# Antibody Fv variants against ribosomal protein eS6

Target, small ribosomal subunit protein eS6: MKIVISDPKTGKSYQIELGEAESKKLIGMKIGDKIDGNLLGLPGYELQITGGSDKDGFPMRRDVTGAGRKKVLLSGPPGFRPKKKGERRRKYVRGNQISEAIVQVNTKITKYGEKPLDEIFKPKEG

Starting Fv, numbered sequentially along each chain: VH: QVQLVQSGAEVKKPGASVKVSCKASGYTFTDYDIHWVRQAPGQGLEWMGYIDLEELETKYNEKFKGKATMTSDTSASTAYMELSSLRSDDTAVYYCARGAGPDSEELGYWGQGTTVTVSS VL: DIVMTQSPSTLSASVGDRVTITCKASQSIENELAWYQQKPGKAPKLLISDASTLQSGVPSRFSGSGSGTEFTLTISSLQPDDFATYFCQQYFDLPETFGQGTKLEIK

Structure prediction before any mutation:
Amino acid sequence: MKIVISDPKTGKSYQIELGEAESKKLIGMKIGDKIDGNLLGLPGYELQITGGSDKDGFPMRRDVTGAGRKKVLLSGPPGFRPKKKGERRRKYVRGNQISEAIVQVNTKITKYGEKPLDEIFKPKEG
Amino acid sequence: QVQLVQSGAEVKKPGASVKVSCKASGYTFTDYDIHWVRQAPGQGLEWMGYIDLEELETKYNEKFKGKATMTSDTSASTAYMELSSLRSDDTAVYYCARGAGPDSEELGYWGQGTTVTVSS
Amino acid sequence: DIVMTQSPSTLSASVGDRVTITCKASQSIENELAWYQQKPGKAPKLLISDASTLQSGVPSRFSGSGSGTEFTLTISSLQPDDFATYFCQQYFDLPETFGQGTKLEIK
Repeated sequence: MKIVISDPKTGKSYQIELGEAESKKLIGMKIGDKIDGNLLGLPGYELQITGGSDKDGFPMRRDVTGAGRKKVLLSGPPGFRPKKKGERRRKYVRGNQISEAIVQVNTKITKYGEKPLDEIFKPKEG
Repeated sequence: QVQLVQSGAEVKKPGASVKVSCKASGYTFTDYDIHWVRQAPGQGLEWMGYIDLEELETKYNEKFKGKATMTSDTSASTAYMELSSLRSDDTAVYYCARGAGPDSEELGYWGQGTTVTVSS
Repeated sequence: DIVMTQSPSTLSASVGDRVTITCKASQSIENELAWYQQKPGKAPKLLISDASTLQSGVPSRFSGSGSGTEFTLTISSLQPDDFATYFCQQYFDLPETFGQGTKLEIK
């Protein structure tokens, strides 16, 4: 499971690849829930879940209950961007709850630790 | 009355291709996905994928990527599935199916099946 | 892929018997499970949706139950028309997957 961490202060994003044991700790959490940064090697940080996507690219939505894949009539993002005012489409989405089907979880920082993220994270060599 | 009528049985040699048709009637064709399911002789059911006829988007079971191609002709209310590079283990009955409702994934309506036999 | 495991593979029973068929998922699928009946040479027929919702025109002797990873189909009093093969299906995640089937035979 990949965690995307967005820093509202700098506009930068960072990624963490979680192992199986750490990923299991996120199962059952919902969009809006908070993650203790200590669980992610980010002491003093706090993250809030803002969204995610499953292995087939279906986005999670805050307003869809459960973890299931559902076809829902949408009027806007995530999952549908209308080209005309009032346009709606039936689109597949994931519910708001993290399950084993989720491969990416999007988060934002809500509390900062002492160590800057740029010191914790390094560009990967290609 | 919702009806899915498939094309007739096919006998093919290894390496050939086949295109199975599924003609829909009794409902608004583009409001529902069409799924394809296969059943090898004496075996269970295997989901191959679906085509979303409103968005013209396909999702394949990874097992059938490169083997199966799902298309449609909206003016004819017809879905198609083409199988390429046929092998003897592609011998099966191929079903098209539609969801029980427009938001449903359970398959409430099925074609009669198309037997494809691949033999030398 | 979510593996759906049915038991038993074959079930012999008599008219009037109560029979139970089990389907287990390799992970939670909530209630996103359907049951199908298939007779030889025919397409499957949807019996139950969302684990427990009986489809229109299906006799009330059929019922489904379960959630999460374990599901059952029950026929309360077996009729001659019920001898067929039964499949469960999950639609929680792609690829959608079926159980291997349970053949219900006359004893």

All structures and changes in binding described here are computed predictions, and none has been checked by measurement.

## 1. VH D103G and VH E105L

Together, VH D103G and VH E105L are predicted to be damaging, so the starting design stays. There, VH D103 forms a salt bridge with target R90, while VH E105 pairs with target R69 and hydrogen-bonds to target Y92. Both charges are removed, but the variant cannot be placed reliably and the two effects cannot be separated.

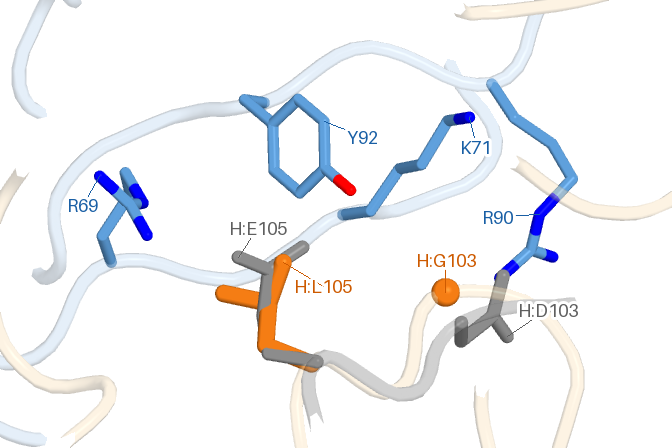
VH E105L and VH D103G, with old side chains gray, new ones orange, and target R69, K71, R90 and Y92 blue. Here and below, any dashes link polar atoms that lie close in one sampled model; the text counts only contacts that most of the models share.

## 2. VH Y50I

VH Y50I is predicted to be severely damaging. The tyrosine rests against target Y92, and the isoleucine variant has no dependable bound model. A branched aliphatic side chain may be a poor substitute for a broad ring here.

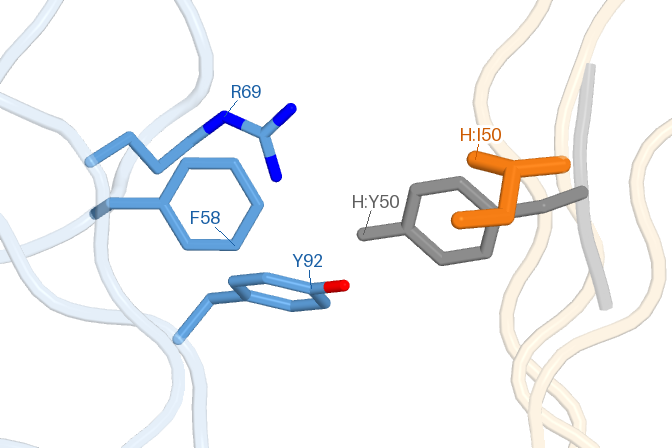
VH Y50I beside target F58, R69 and Y92.

## 3. VH E105F and VL D93Y

For VH E105F with VL D93Y, the predicted effect is strongly damaging. Aromatic rings replace the acids that pair with target R69 (VH E105) and target K55 and R94 (VL D93). Lost charge or added bulk could be responsible, but the new contacts are uncertain.

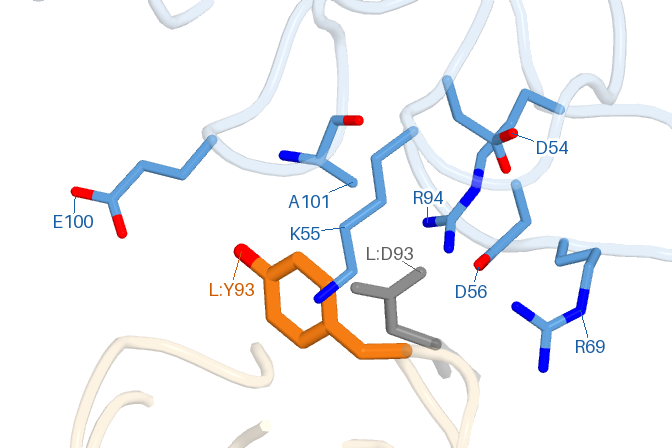
VL D93Y among target D54, K55, D56 and R94.

## 4. VL Q27L and VL E30R

Combining VL Q27L with VL E30R is predicted to be highly damaging. VL Q27 lies against target E100, and VL E30 hydrogen-bonds to the backbone of target A67. No trustworthy arrangement emerges for the variant, though arginine plausibly suits this basic surface poorly.

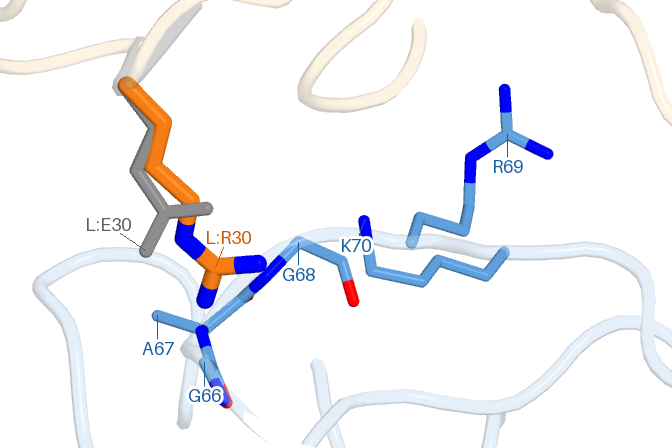
VL E30R, overlaid on the earlier design's pose, near target G66, A67, G68, R69 and K70.

## 5. VH E105L

On its own, VH E105L is predicted to be advantageous and gives the best design so far. Leucine gives up the salt bridge to target R69 and the hydrogen bond to target Y92, yet nestles against both residues. VH D33, VH P102 and VL E32 also gain packing.

Arginine's carbon stem and tyrosine's ring offer nonpolar surface, which probably suits leucine. The result also points to VH D103G as the liability in variant 1.

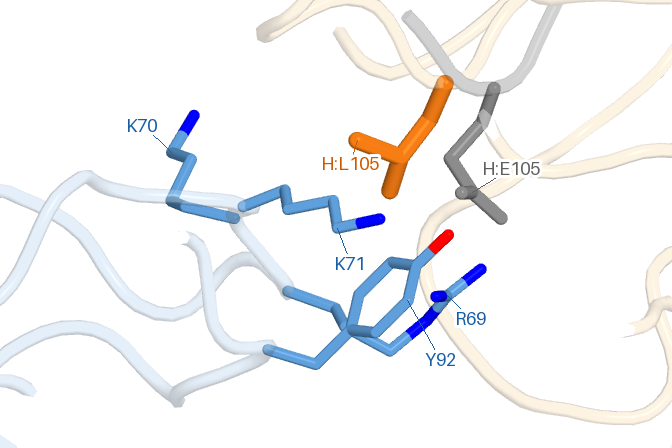
VH E105L with target R69, K70, K71 and Y92.

## 6. VH L105Q and VL E32F

VH L105Q plus VL E32F is predicted to be tolerated, with no clear change, and is not carried forward. VH Q105 keeps leucine's packing and adds hydrogen bonds to target R69. VL F32 lies against target G68 and K70, but loses the K70 salt bridge and a hydrogen bond to the R69 backbone. Gains and losses may cancel.

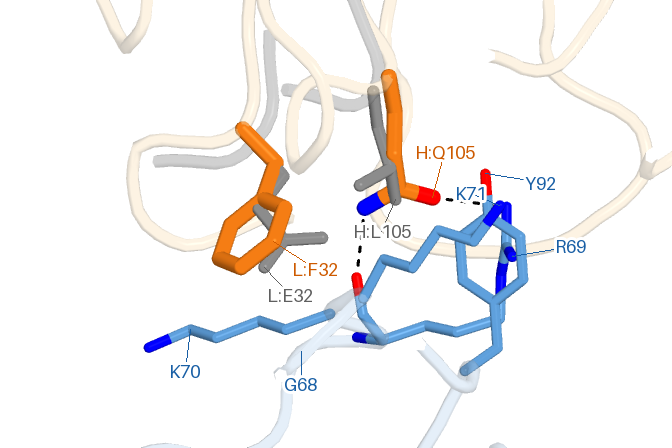
VH L105Q and VL E32F beside target G68, R69, K70, K71 and Y92.

## 7. VH D52S and VL L94H

With VH D52S and VL L94H, the prediction is a severely damaging change. Serine removes a salt bridge to target K71, and polar histidine replaces a leucine seated against target D56, F58 and R69. The modelled complex is too uncertain to show which matters more.

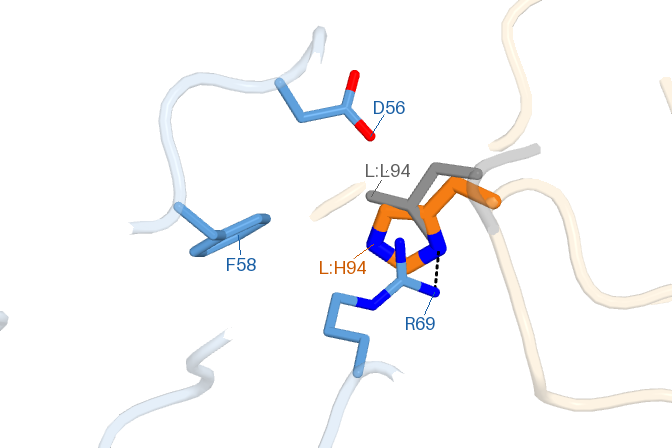
VL L94H near target D56, F58 and R69.

## 8. VH E55D and VH L105Q

VH E55D and VH L105Q are predicted to be tolerated, roughly matching the best design so far without replacing it. The shorter VH D55 keeps a salt bridge to target K91 but no longer reaches R89. VH Q105 again packs and hydrogen-bonds at target R69, suggesting that this position accepts a neutral polar side chain too.

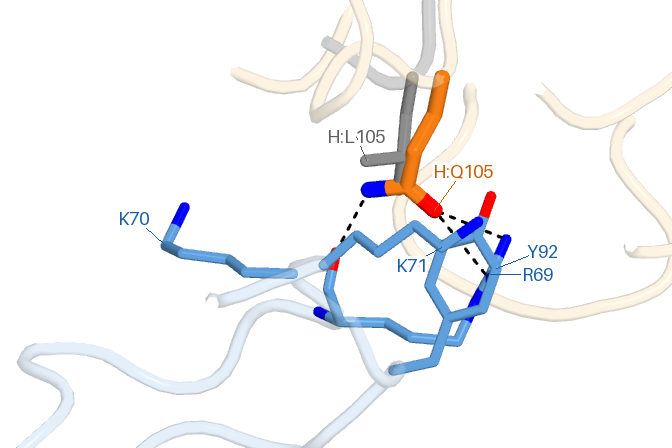
VH L105Q among target R69, K70, K71 and Y92.

## 9. VH Y50F and VH D103L

Pairing VH Y50F with VH D103L is predicted to be advantageous, and both join VH E105L in the best design so far. VH F50 preserves the ring contact with target Y92, so the hydroxyl appears dispensable. VH L103 trades its predecessor's salt bridge to target R90 for packing against K71, V72 and R90.

Meanwhile, VH D31 forms its own salt bridge with target R90, perhaps covering the lost charge. Neither mutation is tested alone, so the credit belongs to the pair.

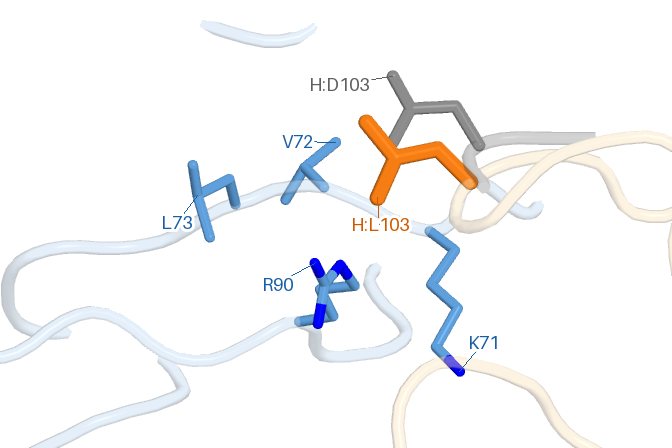
VH D103L with target K71, V72, L73 and R90.

## 10. VL E32D and VL L94D

VL E32D together with VL L94D is predicted to be strongly damaging. VL D32 retains the salt bridge to target K70 but stops packing against G68. VL D94 gains a salt bridge to target R69, yet loses packing with D56 and F58 and brings its negative charge close to D56. These costs plausibly outweigh the new ion pair.

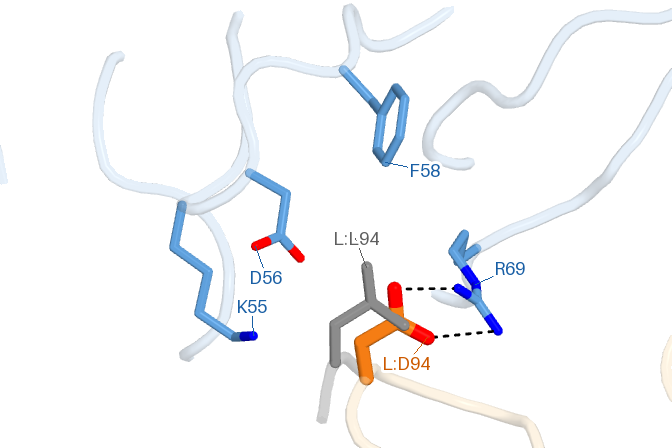
VL L94D beside target K55, D56, F58 and R69.

## 11. VH L103V and VL F92D

The variant carrying VH L103V and VL F92D is predicted to be highly damaging to binding. Valine shortens the side chain that reaches target K71, V72 and R90, while aspartate replaces the ring covering target A67 and G68. Lost packing is a reasonable guess, although no reliable structure supports it.

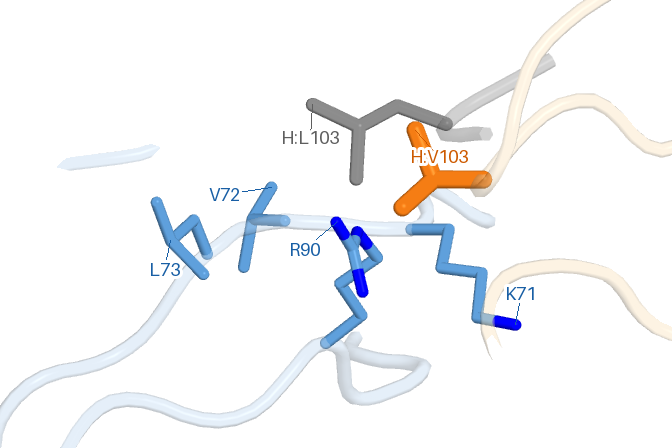
VH L103V, overlaid on the earlier design's pose, near target K71, V72, L73 and R90.

## 12. VL E30Q and VL L94S

For VL E30Q with VL L94S, a severely damaging effect is predicted. VL Q30 holds on to target A67 but loses contact with G66 and the G68 backbone. VL S94 keeps the backbone hydrogen bond to target K55 but none of leucine's packing. Serine is probably too small, though either mutation could contribute.

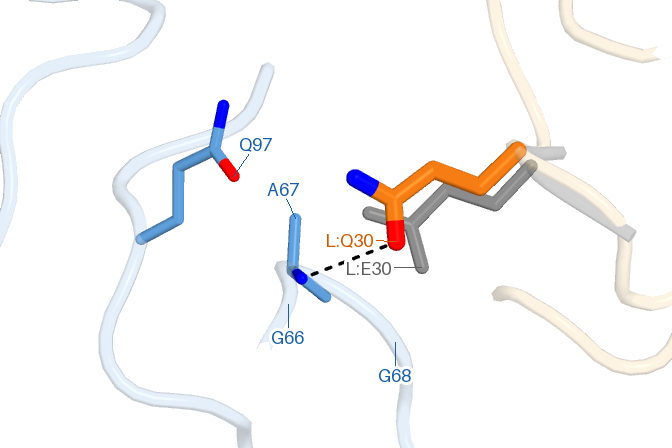
VL E30Q with target G66, A67, G68 and Q97.

## 13. VL Q27K and VL E32Q

VL Q27K and VL E32Q are jointly predicted to be advantageous, and both enter the best design so far. Where VL Q27 only grazes target E100, lysine lies against it and forms a salt bridge. VL Q32 exchanges the salt bridge to target K70 and packing at G68 for a hydrogen bond to the R69 backbone.

Elsewhere, VL D93 loses both its salt bridge to target K55 and its unfavorable closeness to D54. The new charge pair is an appealing explanation, but its effect is not isolated.

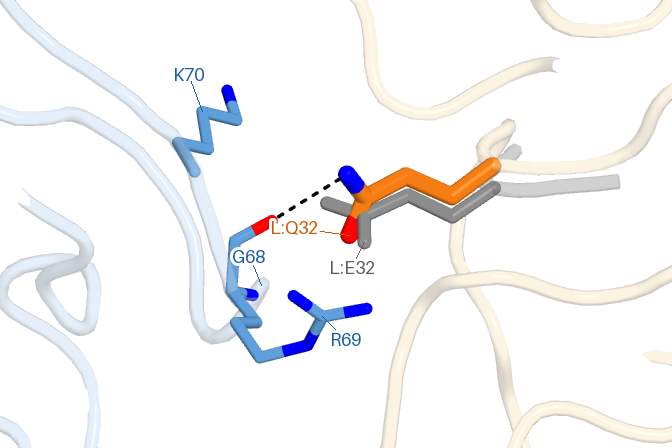
VL E32Q beside target G68, R69 and K70.

## 14. VL L94D

VL L94D alone is predicted to be strongly damaging. As in variant 10, aspartate pairs with target R69 but abandons F58 and sits near the like-charged D56. Contacts around target R90 also rearrange. This mutation needs no partner to do harm, apparently because the site depends on nonpolar packing and repels an acid.

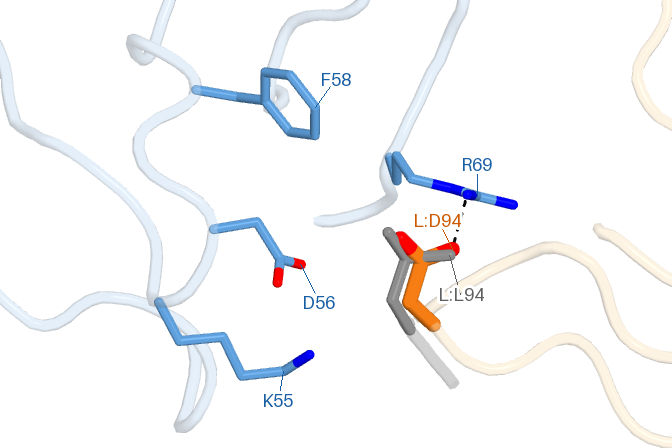
VL L94D among target K55, D56, F58 and R69.

## 15. VH L103W

The predicted effect of VH L103W is severely damaging. Tryptophan keeps contact with target V72 and R90 but swaps K71 for L73. Its neighbors suffer too: VH P102 loses packing with target R90, and VH L105 with target K70. The large ring may unseat CDR-H3, though these modest shifts hardly explain so large an effect.

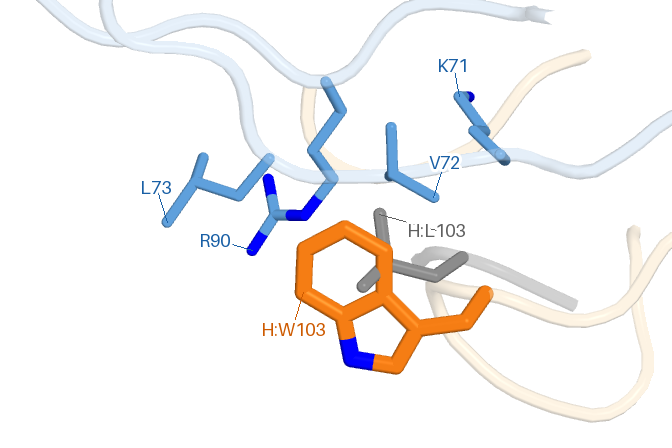
VH L103W with target K71, V72, L73 and R90.

## The best design and what the target wants

Variant 13 is the best overall, carrying VH Y50F, D103L and E105L with VL Q27K and E32Q. Relative to the start, this set is predicted to be strongly advantageous, and its interface is modelled with confidence.

Final sequence: VH: QVQLVQSGAEVKKPGASVKVSCKASGYTFTDYDIHWVRQAPGQGLEWMGFIDLEELETKYNEKFKGKATMTSDTSASTAYMELSSLRSDDTAVYYCARGAGPLSLELGYWGQGTTVTVSS VL: DIVMTQSPSTLSASVGDRVTITCKASKSIENQLAWYQQKPGKAPKLLISDASTLQSGVPSRFSGSGSGTEFTLTISSLQPDDFATYFCQQYFDLPETFGQGTKLEIK

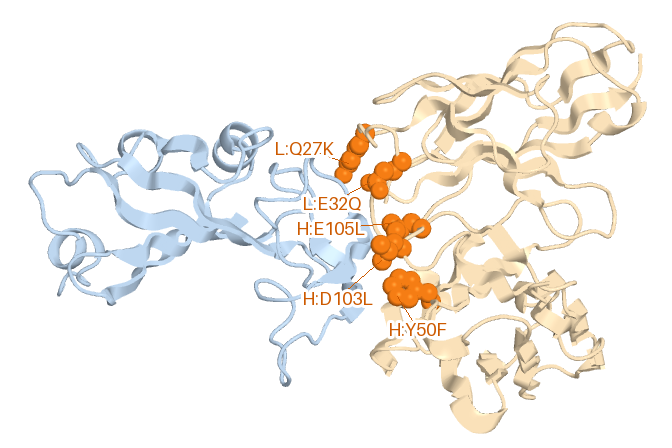
The whole final complex, with the target pale blue, the binder pale orange and side chains that differ from the start as orange spheres.

The predictions favor nonpolar packing supported by acids that meet this largely basic surface. VH D31, D33, D52, E54 and E55 engage the patch formed by target K71, R89, R90 and K91, while VL D93 and E96 pair with target R94 and R69, respectively.

Single mutations give the clearest guidance: leucine is favored over glutamate at VH 105, over aspartate at VL 94 and over tryptophan at VH 103, and an aromatic ring over isoleucine at VH 50. Paired mutations suggest, less firmly, lysine at VL 27 opposite target E100, glutamine at VL 32, and keeping VL E30 and F92 along the target loop around A67.

The predictions argue against very small or very bulky residues at VH 103 and polar replacements at VL 94. They also caution against choosing an acid merely because an arginine is near: at both VH 105 and VL 94, a leucine resting against target R69 is favored over a salt bridge to it.